The target was the flagellar secretion chaperone FliS from Alphaproteobacteria.

Target sequence: MSNGEKLDSLFLVDNKEATVGAINNIKKIIKLTLDQIEQLKSEKVHNSKSIELCQNTIKNLYMLINTIDKERNTTISKDLDYLYKHCLFAVVRVRDHKDFDFLDGCIQILSDITEGWDRVGSAVKKAPAFG

Starting minibinder sequence: PPSLVSIAYEILLDILLDNDDDDDEEVKEKIEIIDKLIEELEKDEDYDESSEILISFLKGAKYDYETYGPDFKFFPPKPFR

The predicted pose of the binder on its target:
């Protein structure tokens, strides 16, 4: 058993695991955000509890926006920034103005982004273990 | 009745989604509209956090048009197509 084979194996596993882990964390935040927005939309109330829900949702959206800043400005990164900011705008409208009109777009946006991350995650898992 | 913030947001989306045949003059016109929206939002009597988020969005779009010109394309996931 050679040391070269151990090094190649460790390197390839670490790269895939790190990437899949990051994708899974992003998907967890999106799922939580999606559940929060669905609750806001279905209850359609404006009280201290729903305002707290808005603030938690806004915090999650800022976390998602911050996941973008580590990358170069690609077309996908710009689109994600715009889409997360739309959701942010929509939830702030609920919190401050009782305006639920923008929430419908958020659910479809977050669902489509989740499908995109699912496809990226699948591609990473299928990639050759090493070159 | 729709607020200034809501109207300005819809105008921004219209600008971003209508870019297939832009040239330098059309990009310049889009930047001018964005500048006017920022100006009107800043003097809105109902200015608040949603106004601030929209201005951040508008400034980002302005930066992209200034940087990439007609090469900037906004292609959101299917809900915005």

All structures and effects on binding described here are computed predictions, and none has been tested by experiment.

## Mutant 1

Changing binder tyrosine 9 to phenylalanine and proline 79 to isoleucine left predicted affinity about the same. In the first helix, Phe9 gave up a hydrogen bond to target His86 but still packed against His86, Phe89 and Phe102. Ile79, in a loop, lost the proline's contact with target Asp112. New packing by binder Leu13, Leu54 and Phe57 may have offset these losses. The starting design remained the parent sequence.

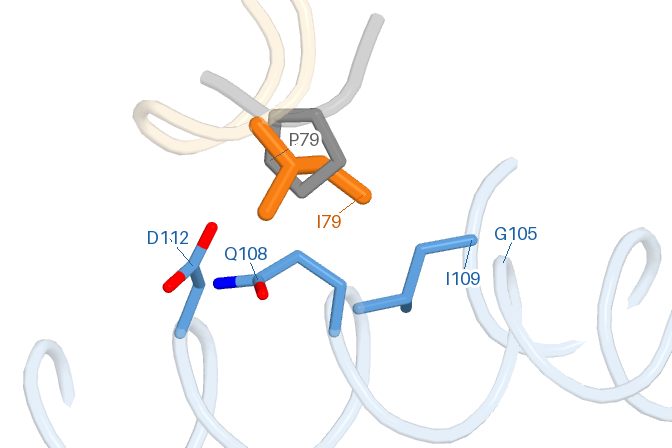
Proline 79 to isoleucine near target Gly105, Gln108, Ile109 and Asp112, with the old side chain gray, the new one orange and target residues blue. Dashes in these pictures mark polar contacts in a single prediction; the text counts only contacts that most of the models share.

## Mutant 2

With tyrosine 9 to phenylalanine and tyrosine 68 to lysine, predicted affinity decreased sharply. No reliable complex emerged. Binder Tyr68, in the third helix, had packed against and hydrogen-bonded to target Lys78. Since Phe9 was tolerated in mutant 1, suspicion fell on placing one lysine beside another, where their charges could repel.

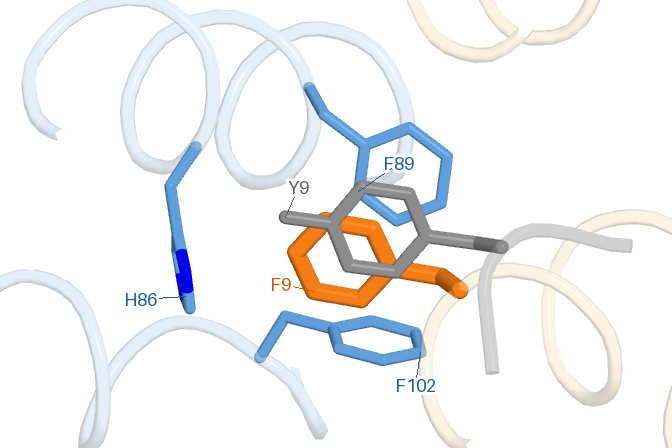
Tyrosine 9 to phenylalanine, with target His86, Phe89 and Phe102.

## Mutant 3

Glutamate 49 to aspartate, glycine 60 to isoleucine, phenylalanine 74 to valine and lysine 78 to tyrosine together scored far below the parent sequence. The model could not place this binder with confidence. Binder Glu49 had formed a salt bridge with target Arg95, Phe74 and Gly60 had lain near target Tyr82, and binder Lys78 had grazed target Asp112. Shorter side chains at 49 and 74 might have fallen short of their partners, but no single cause could be assigned.

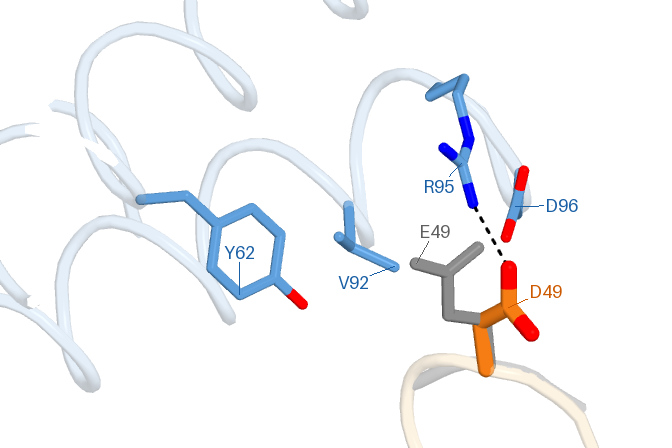
Glutamate 49 to aspartate, with target Tyr62, Val92, Arg95 and Asp96.

## Mutant 4

Mutating binder tyrosine 68 to phenylalanine and lysine 78 to arginine made little difference to predicted affinity. Phe68 lost the hydrogen bond and packing with target Lys78 and only brushed target Asn73, while Arg78 found no lasting partner. The Tyr68 hydrogen bond thus seemed dispensable. Neither mutation was kept.

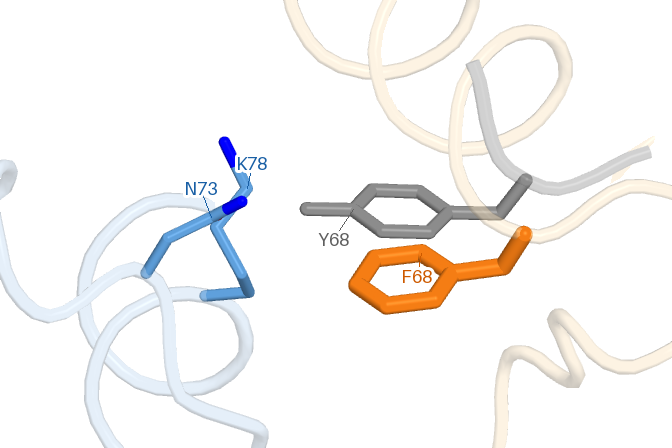
Tyrosine 68 to phenylalanine, with target Asn73 and Lys78.

## Mutant 5

Glutamate 32 to lysine and phenylalanine 57 to methionine produced a large increase in predicted affinity. Position 32, in the second helix, had no stable target contact before or after. In the third helix, Met57 kept the packing against target Lys85 but left Tyr82. Binder Leu16 now packed on that tyrosine, and binder Phe74 gained target Asp79 and Leu83. The flexible methionine may have let its neighbors settle closer, although Lys32 could also have helped by reducing the binder's negative charge. This mutant became the parent sequence.

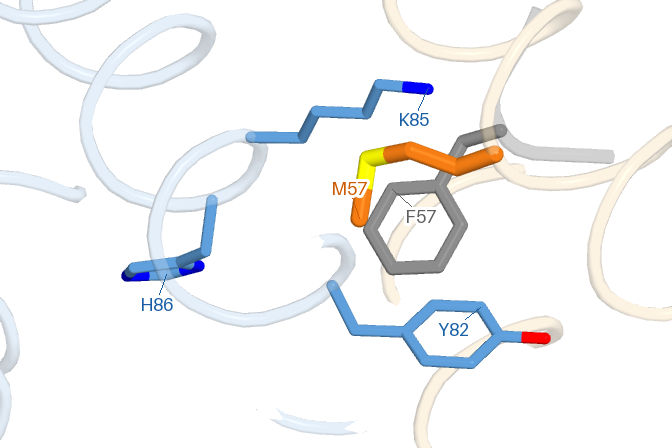
Phenylalanine 57 to methionine, with target Tyr82, Lys85 and His86.

## Mutant 6

The binder carrying tyrosine 9 to valine, leucine 16 to valine, isoleucine 53 to tyrosine and proline 79 to glycine was much less likely to bind, by the model. Its placement was uncertain. The valines shortened side chains that had covered target His86, Phe89, Phe102 and Tyr82, while Tyr53 added bulk where isoleucine had fitted against target Leu88, Phe89 and Val92. Gly79 removed a ring that had rested on target Glu115 and Arg119. Any of these could have disturbed the fit.

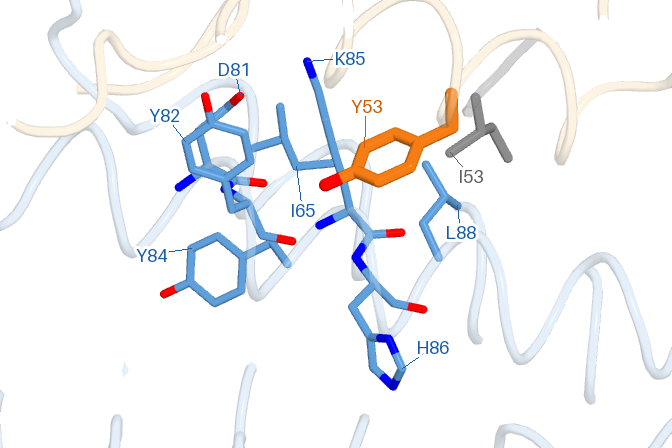
Isoleucine 53 to tyrosine, overlaid on the parent pose, with target Ile65, Asp81, Tyr82, Tyr84, Lys85, His86 and Leu88.

## Mutant 7

After glutamate 49 to phenylalanine and alanine 61 to leucine, predicted affinity was far lower. Both positions lay in the third helix. Phe49 still packed on target Val92 but lost the salt bridge to Arg95 and a hydrogen bond to Tyr62. Leu61 retained a backbone hydrogen bond to target Tyr82 without the alanine's packing, and the binder shifted. Lost polar contacts and crowding at 61 were both plausible causes.

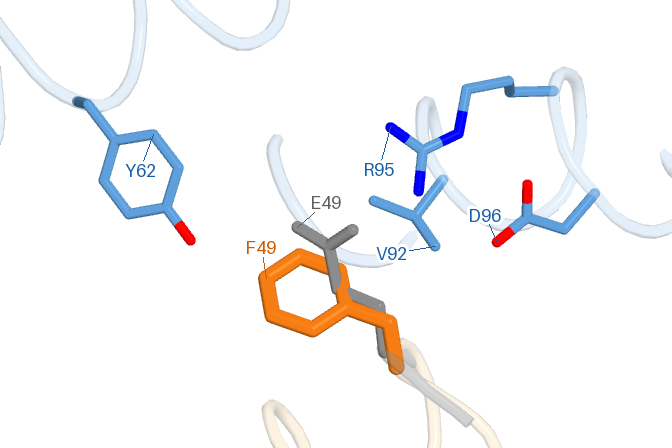
Glutamate 49 to phenylalanine, with target Tyr62, Val92, Arg95 and Asp96.

## Mutant 8

Glutamate 10 to asparagine with isoleucine 53 to valine scored level with the parent sequence. Binder position 10 only skimmed target Phe102 in either form. The shorter Val53 no longer reached target Val92 but stayed on Leu88 and Phe89, suggesting that a smaller branched side chain could suffice. The parent sequence was unchanged.

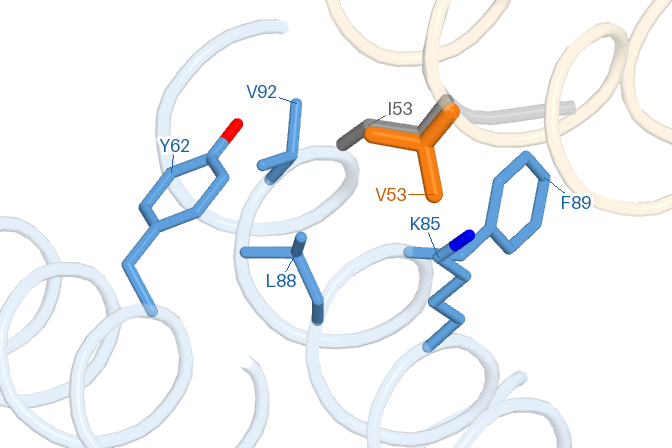
Isoleucine 53 to valine, with target Tyr62, Lys85, Leu88, Phe89 and Val92.

## Mutant 9

Predicted affinity decreased when leucine 16 to methionine was combined with serine 56 to glutamate. Met16 packed on target Tyr82 as leucine had. Binder Ser56 had hydrogen-bonded to target Lys85, whereas Glu56 hardly met it despite their opposite charges, perhaps because it was too long for so near a partner. Binder Phe74 also lost target Leu83.

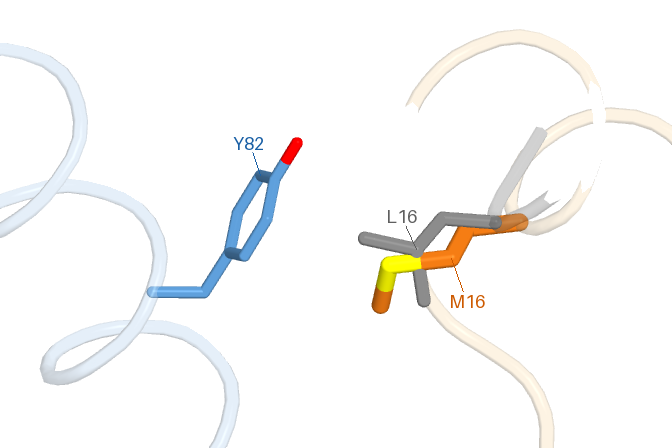
Leucine 16 to methionine, with target Tyr82.

## Mutant 10

Tyrosine 9 to asparagine and glutamate 49 to phenylalanine made the binder far less likely to bind, by the model. No dependable pose was found. Asn9 removed the ring that had lain against target His86, Phe89 and Phe102, and Phe49 again removed the acid that paired with target Arg95. Separate parts of the interface were probably weakened at once.

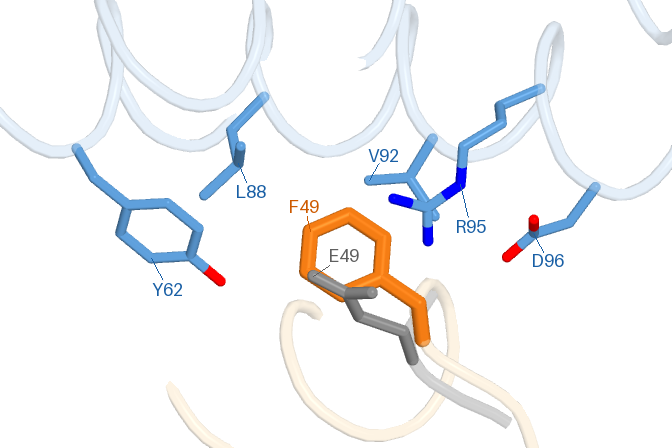
Glutamate 49 to phenylalanine, overlaid on the parent pose, with target Tyr62, Leu88, Val92, Arg95 and Asp96.

## Mutant 11

For leucine 16 to phenylalanine and leucine 54 to asparagine, predicted affinity was much lower, and the complex could not be modeled confidently. Binder Leu16 had packed on target Tyr82, where a rigid ring may have been too bulky. Leu54 had made only glancing contact with target Phe89, but a polar replacement might have unsettled the binder's own helix packing.

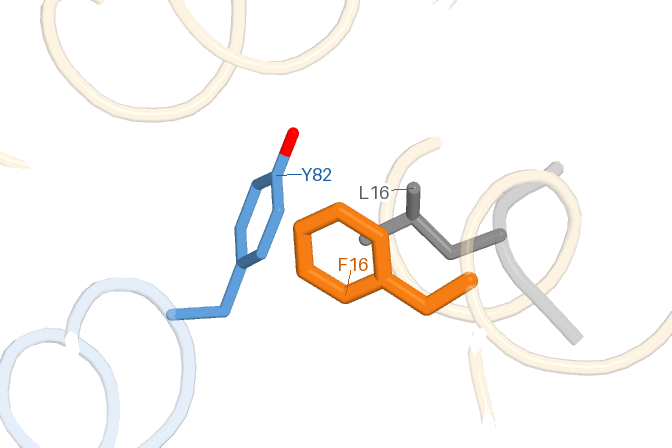
Leucine 16 to phenylalanine, overlaid on the parent pose, with target Tyr82.

## Mutant 12

The combination of aspartate 48 to asparagine, glycine 60 to aspartate, tyrosine 68 to lysine and proline 79 to leucine scored well below the parent sequence, by a wide margin. Asn48 removed a like-charge pairing with target Asp96 but lost the hydrogen bond to His97. Asp60 gained a salt bridge with target Lys85 while sitting close to negatively charged Asp81. Lys68 made no lasting contact, and Leu79 moved from target Glu115 and Arg119 to Leu83 and Asp112. Elsewhere, binder Leu16, Ser50 and Phe74 each lost an interaction. The new salt bridge apparently could not offset these disruptions.

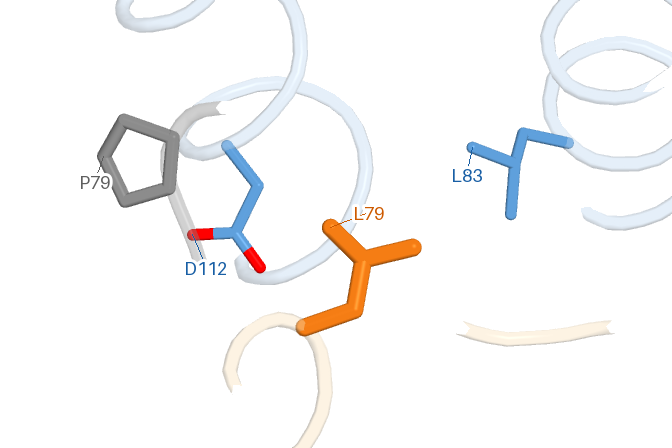
Proline 79 to leucine, with the parent binder overlaid on the mutant pose, beside target Leu83 and Asp112.

## Mutant 13

Isoleucine 53 to arginine plus phenylalanine 80 to methionine greatly decreased predicted affinity. The binding mode was unresolved. Arg53 brought a charge to the hydrophobic patch of target Leu88, Phe89 and Val92, near positive Lys85 and Arg93. Binder Phe80 had packed against target Ile76, Leu80, Ile113, Gly116 and Trp117. Either mutation could have spoiled a nonpolar contact.

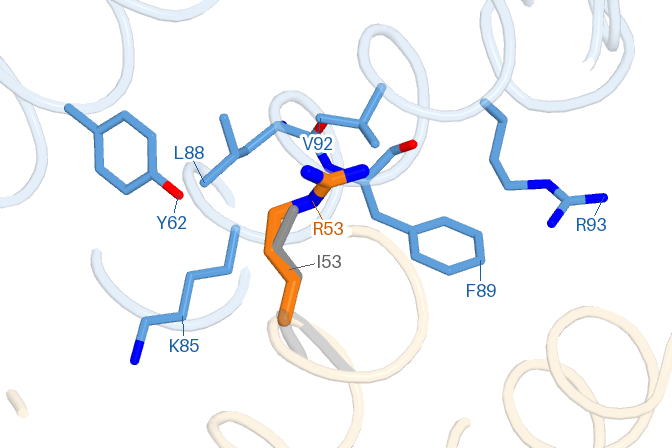
Isoleucine 53 to arginine, overlaid on the parent pose, with target Tyr62, Lys85, Leu88, Phe89, Val92 and Arg93.

## Mutant 14

With serine 6 to alanine, tyrosine 9 to phenylalanine, isoleucine 53 to leucine and proline 77 to leucine, predicted affinity was lower. Ala6 and Phe9 preserved their packing, though Phe9 lacked the hydrogen bond to target His86. Leu53 lost target Val92, while Leu77 added target Asp112 and Ile113. Binder Leu13 and Phe80 also gained packing, but the hydrogen bonds from binder Ser50 to target Arg93 and Ser56 to target Lys85 disappeared. Those polar losses may have outweighed the extra packing.

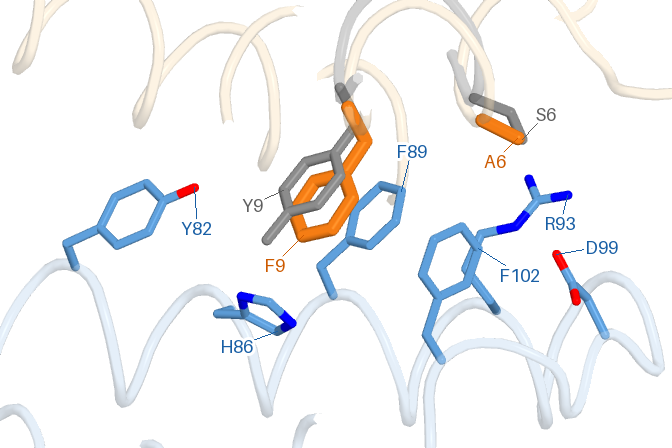
Tyrosine 9 to phenylalanine and serine 6 to alanine, with target Tyr82, His86, Phe89, Arg93, Asp99 and Phe102.

## Mutant 15

Tyrosine 9 to phenylalanine, leucine 13 to glutamine, glycine 60 to asparagine and aspartate 64 to glutamine together increased predicted affinity. Phe9 kept its packing, and Gln13 hydrogen-bonded to target Tyr82, where leucine had made no stable contact. Positions 60 and 64 traded their hydrogen bonds to Tyr82 for new ones: Asn60 to target Asp81 and the Lys78 backbone, and Gln64 to target Asp79. Both packed on target Lys78, and binder Tyr63 gained a hydrogen bond to target Asn73. Neutral amides, which both donate and accept hydrogen bonds, seemed suited to this surface of mixed charge, though no mutation was isolated. All four entered the parent sequence.

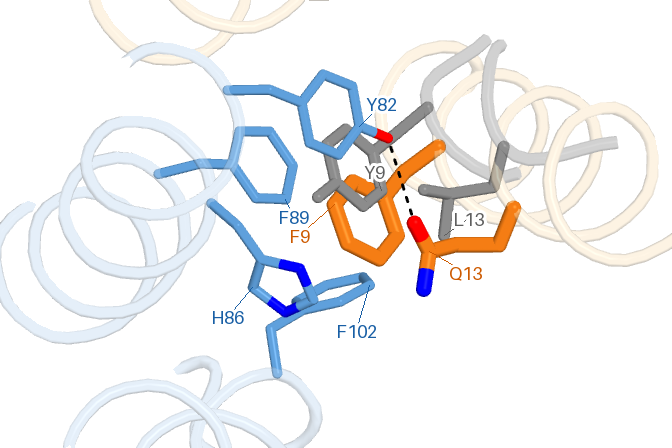
Tyrosine 9 to phenylalanine and leucine 13 to glutamine, with target Tyr82, His86, Phe89 and Phe102.

## Mutant 16

Leucine 16 to tyrosine and phenylalanine 72 to leucine scored far below the new parent sequence. Tyr16 still packed on target Tyr82, and Leu72 lost a faint contact with target Asp79. Binder Phe74 came away from both Asp79 and Tyr82, although Phe80 gained target Leu7 and Ile76. A larger residue at 16 or a smaller one at 72 may have displaced the Phe74 loop.

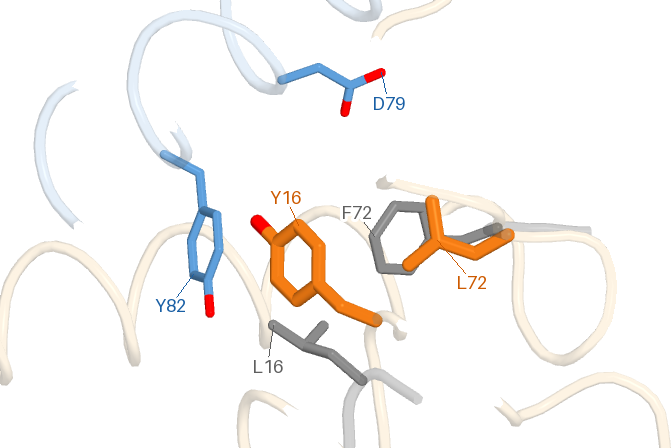
Leucine 16 to tyrosine and phenylalanine 72 to leucine, with target Asp79 and Tyr82.

## Mutant 17

Phenylalanine 9 to tryptophan with leucine 12 to isoleucine caused a steep decrease in predicted affinity. Trp9 still met target His86, Phe89 and Phe102, and Ile12 still met Tyr82, so the local contacts did not explain the result. Farther away, binder Glu49 gained a hydrogen bond to target Tyr62, but Asn60 lost its hold on target Lys78 and Ser56 its packing on Lys85. The changed shapes may have nudged the third helix.

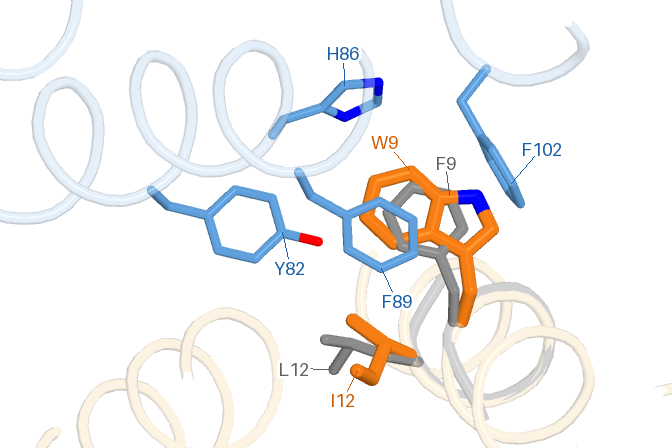
Phenylalanine 9 to tryptophan and leucine 12 to isoleucine, with target Tyr82, His86, Phe89 and Phe102.

## What the predictions favored

Mutant 15, which also carried Lys32 and Met57, was the best design. Its predicted affinity was far higher than that of the start, and its interface was modeled with confidence.

Final sequence: PPSLVSIAFEILQDILLDNDDDDDEEVKEKIKIIDKLIEELEKDEDYDESSEILISMLKNAKYQYETYGPDFKFFPPKPFR

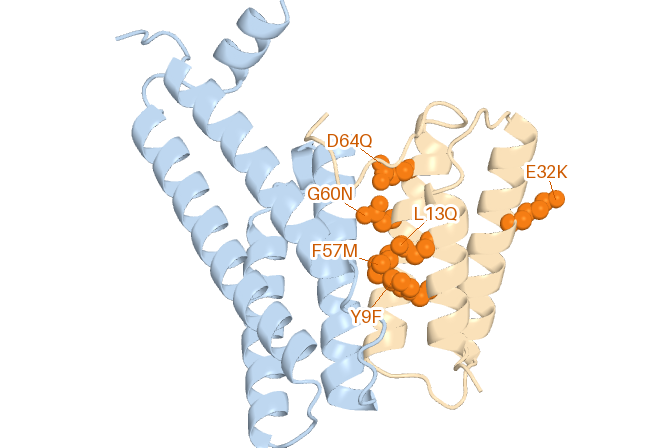
The final complex, with the target pale blue, the binder pale orange and side chains differing from the start as orange spheres.

The predictions favored close nonpolar packing along the target helix running from Tyr82 to Val92. This called for phenylalanine or tyrosine at binder position 9 against His86, Phe89 and Phe102, isoleucine or valine at 53 against Leu88 and Phe89, and flexible methionine at 57. Binder Leu12, Leu16 and Phe74 surrounded target Tyr82.

Around that core, the model favored polar partners of suitable length. Binder Asp48, Glu49, Ser50 and Ser56 paired with target His97, Arg95, Arg93 and Lys85, respectively. Neutral amides at binder 13, 60 and 64 served target Tyr82, Asp81 and Asp79.

Most mutations came in groups, so the warnings are inferences. The predictions disfavored small side chains or tryptophan at binder 9, aromatic rings at 16, bulk or charge at 53, replacing Glu49, lengthening Ser56, and placing like charges beside target Lys78 or Asp81.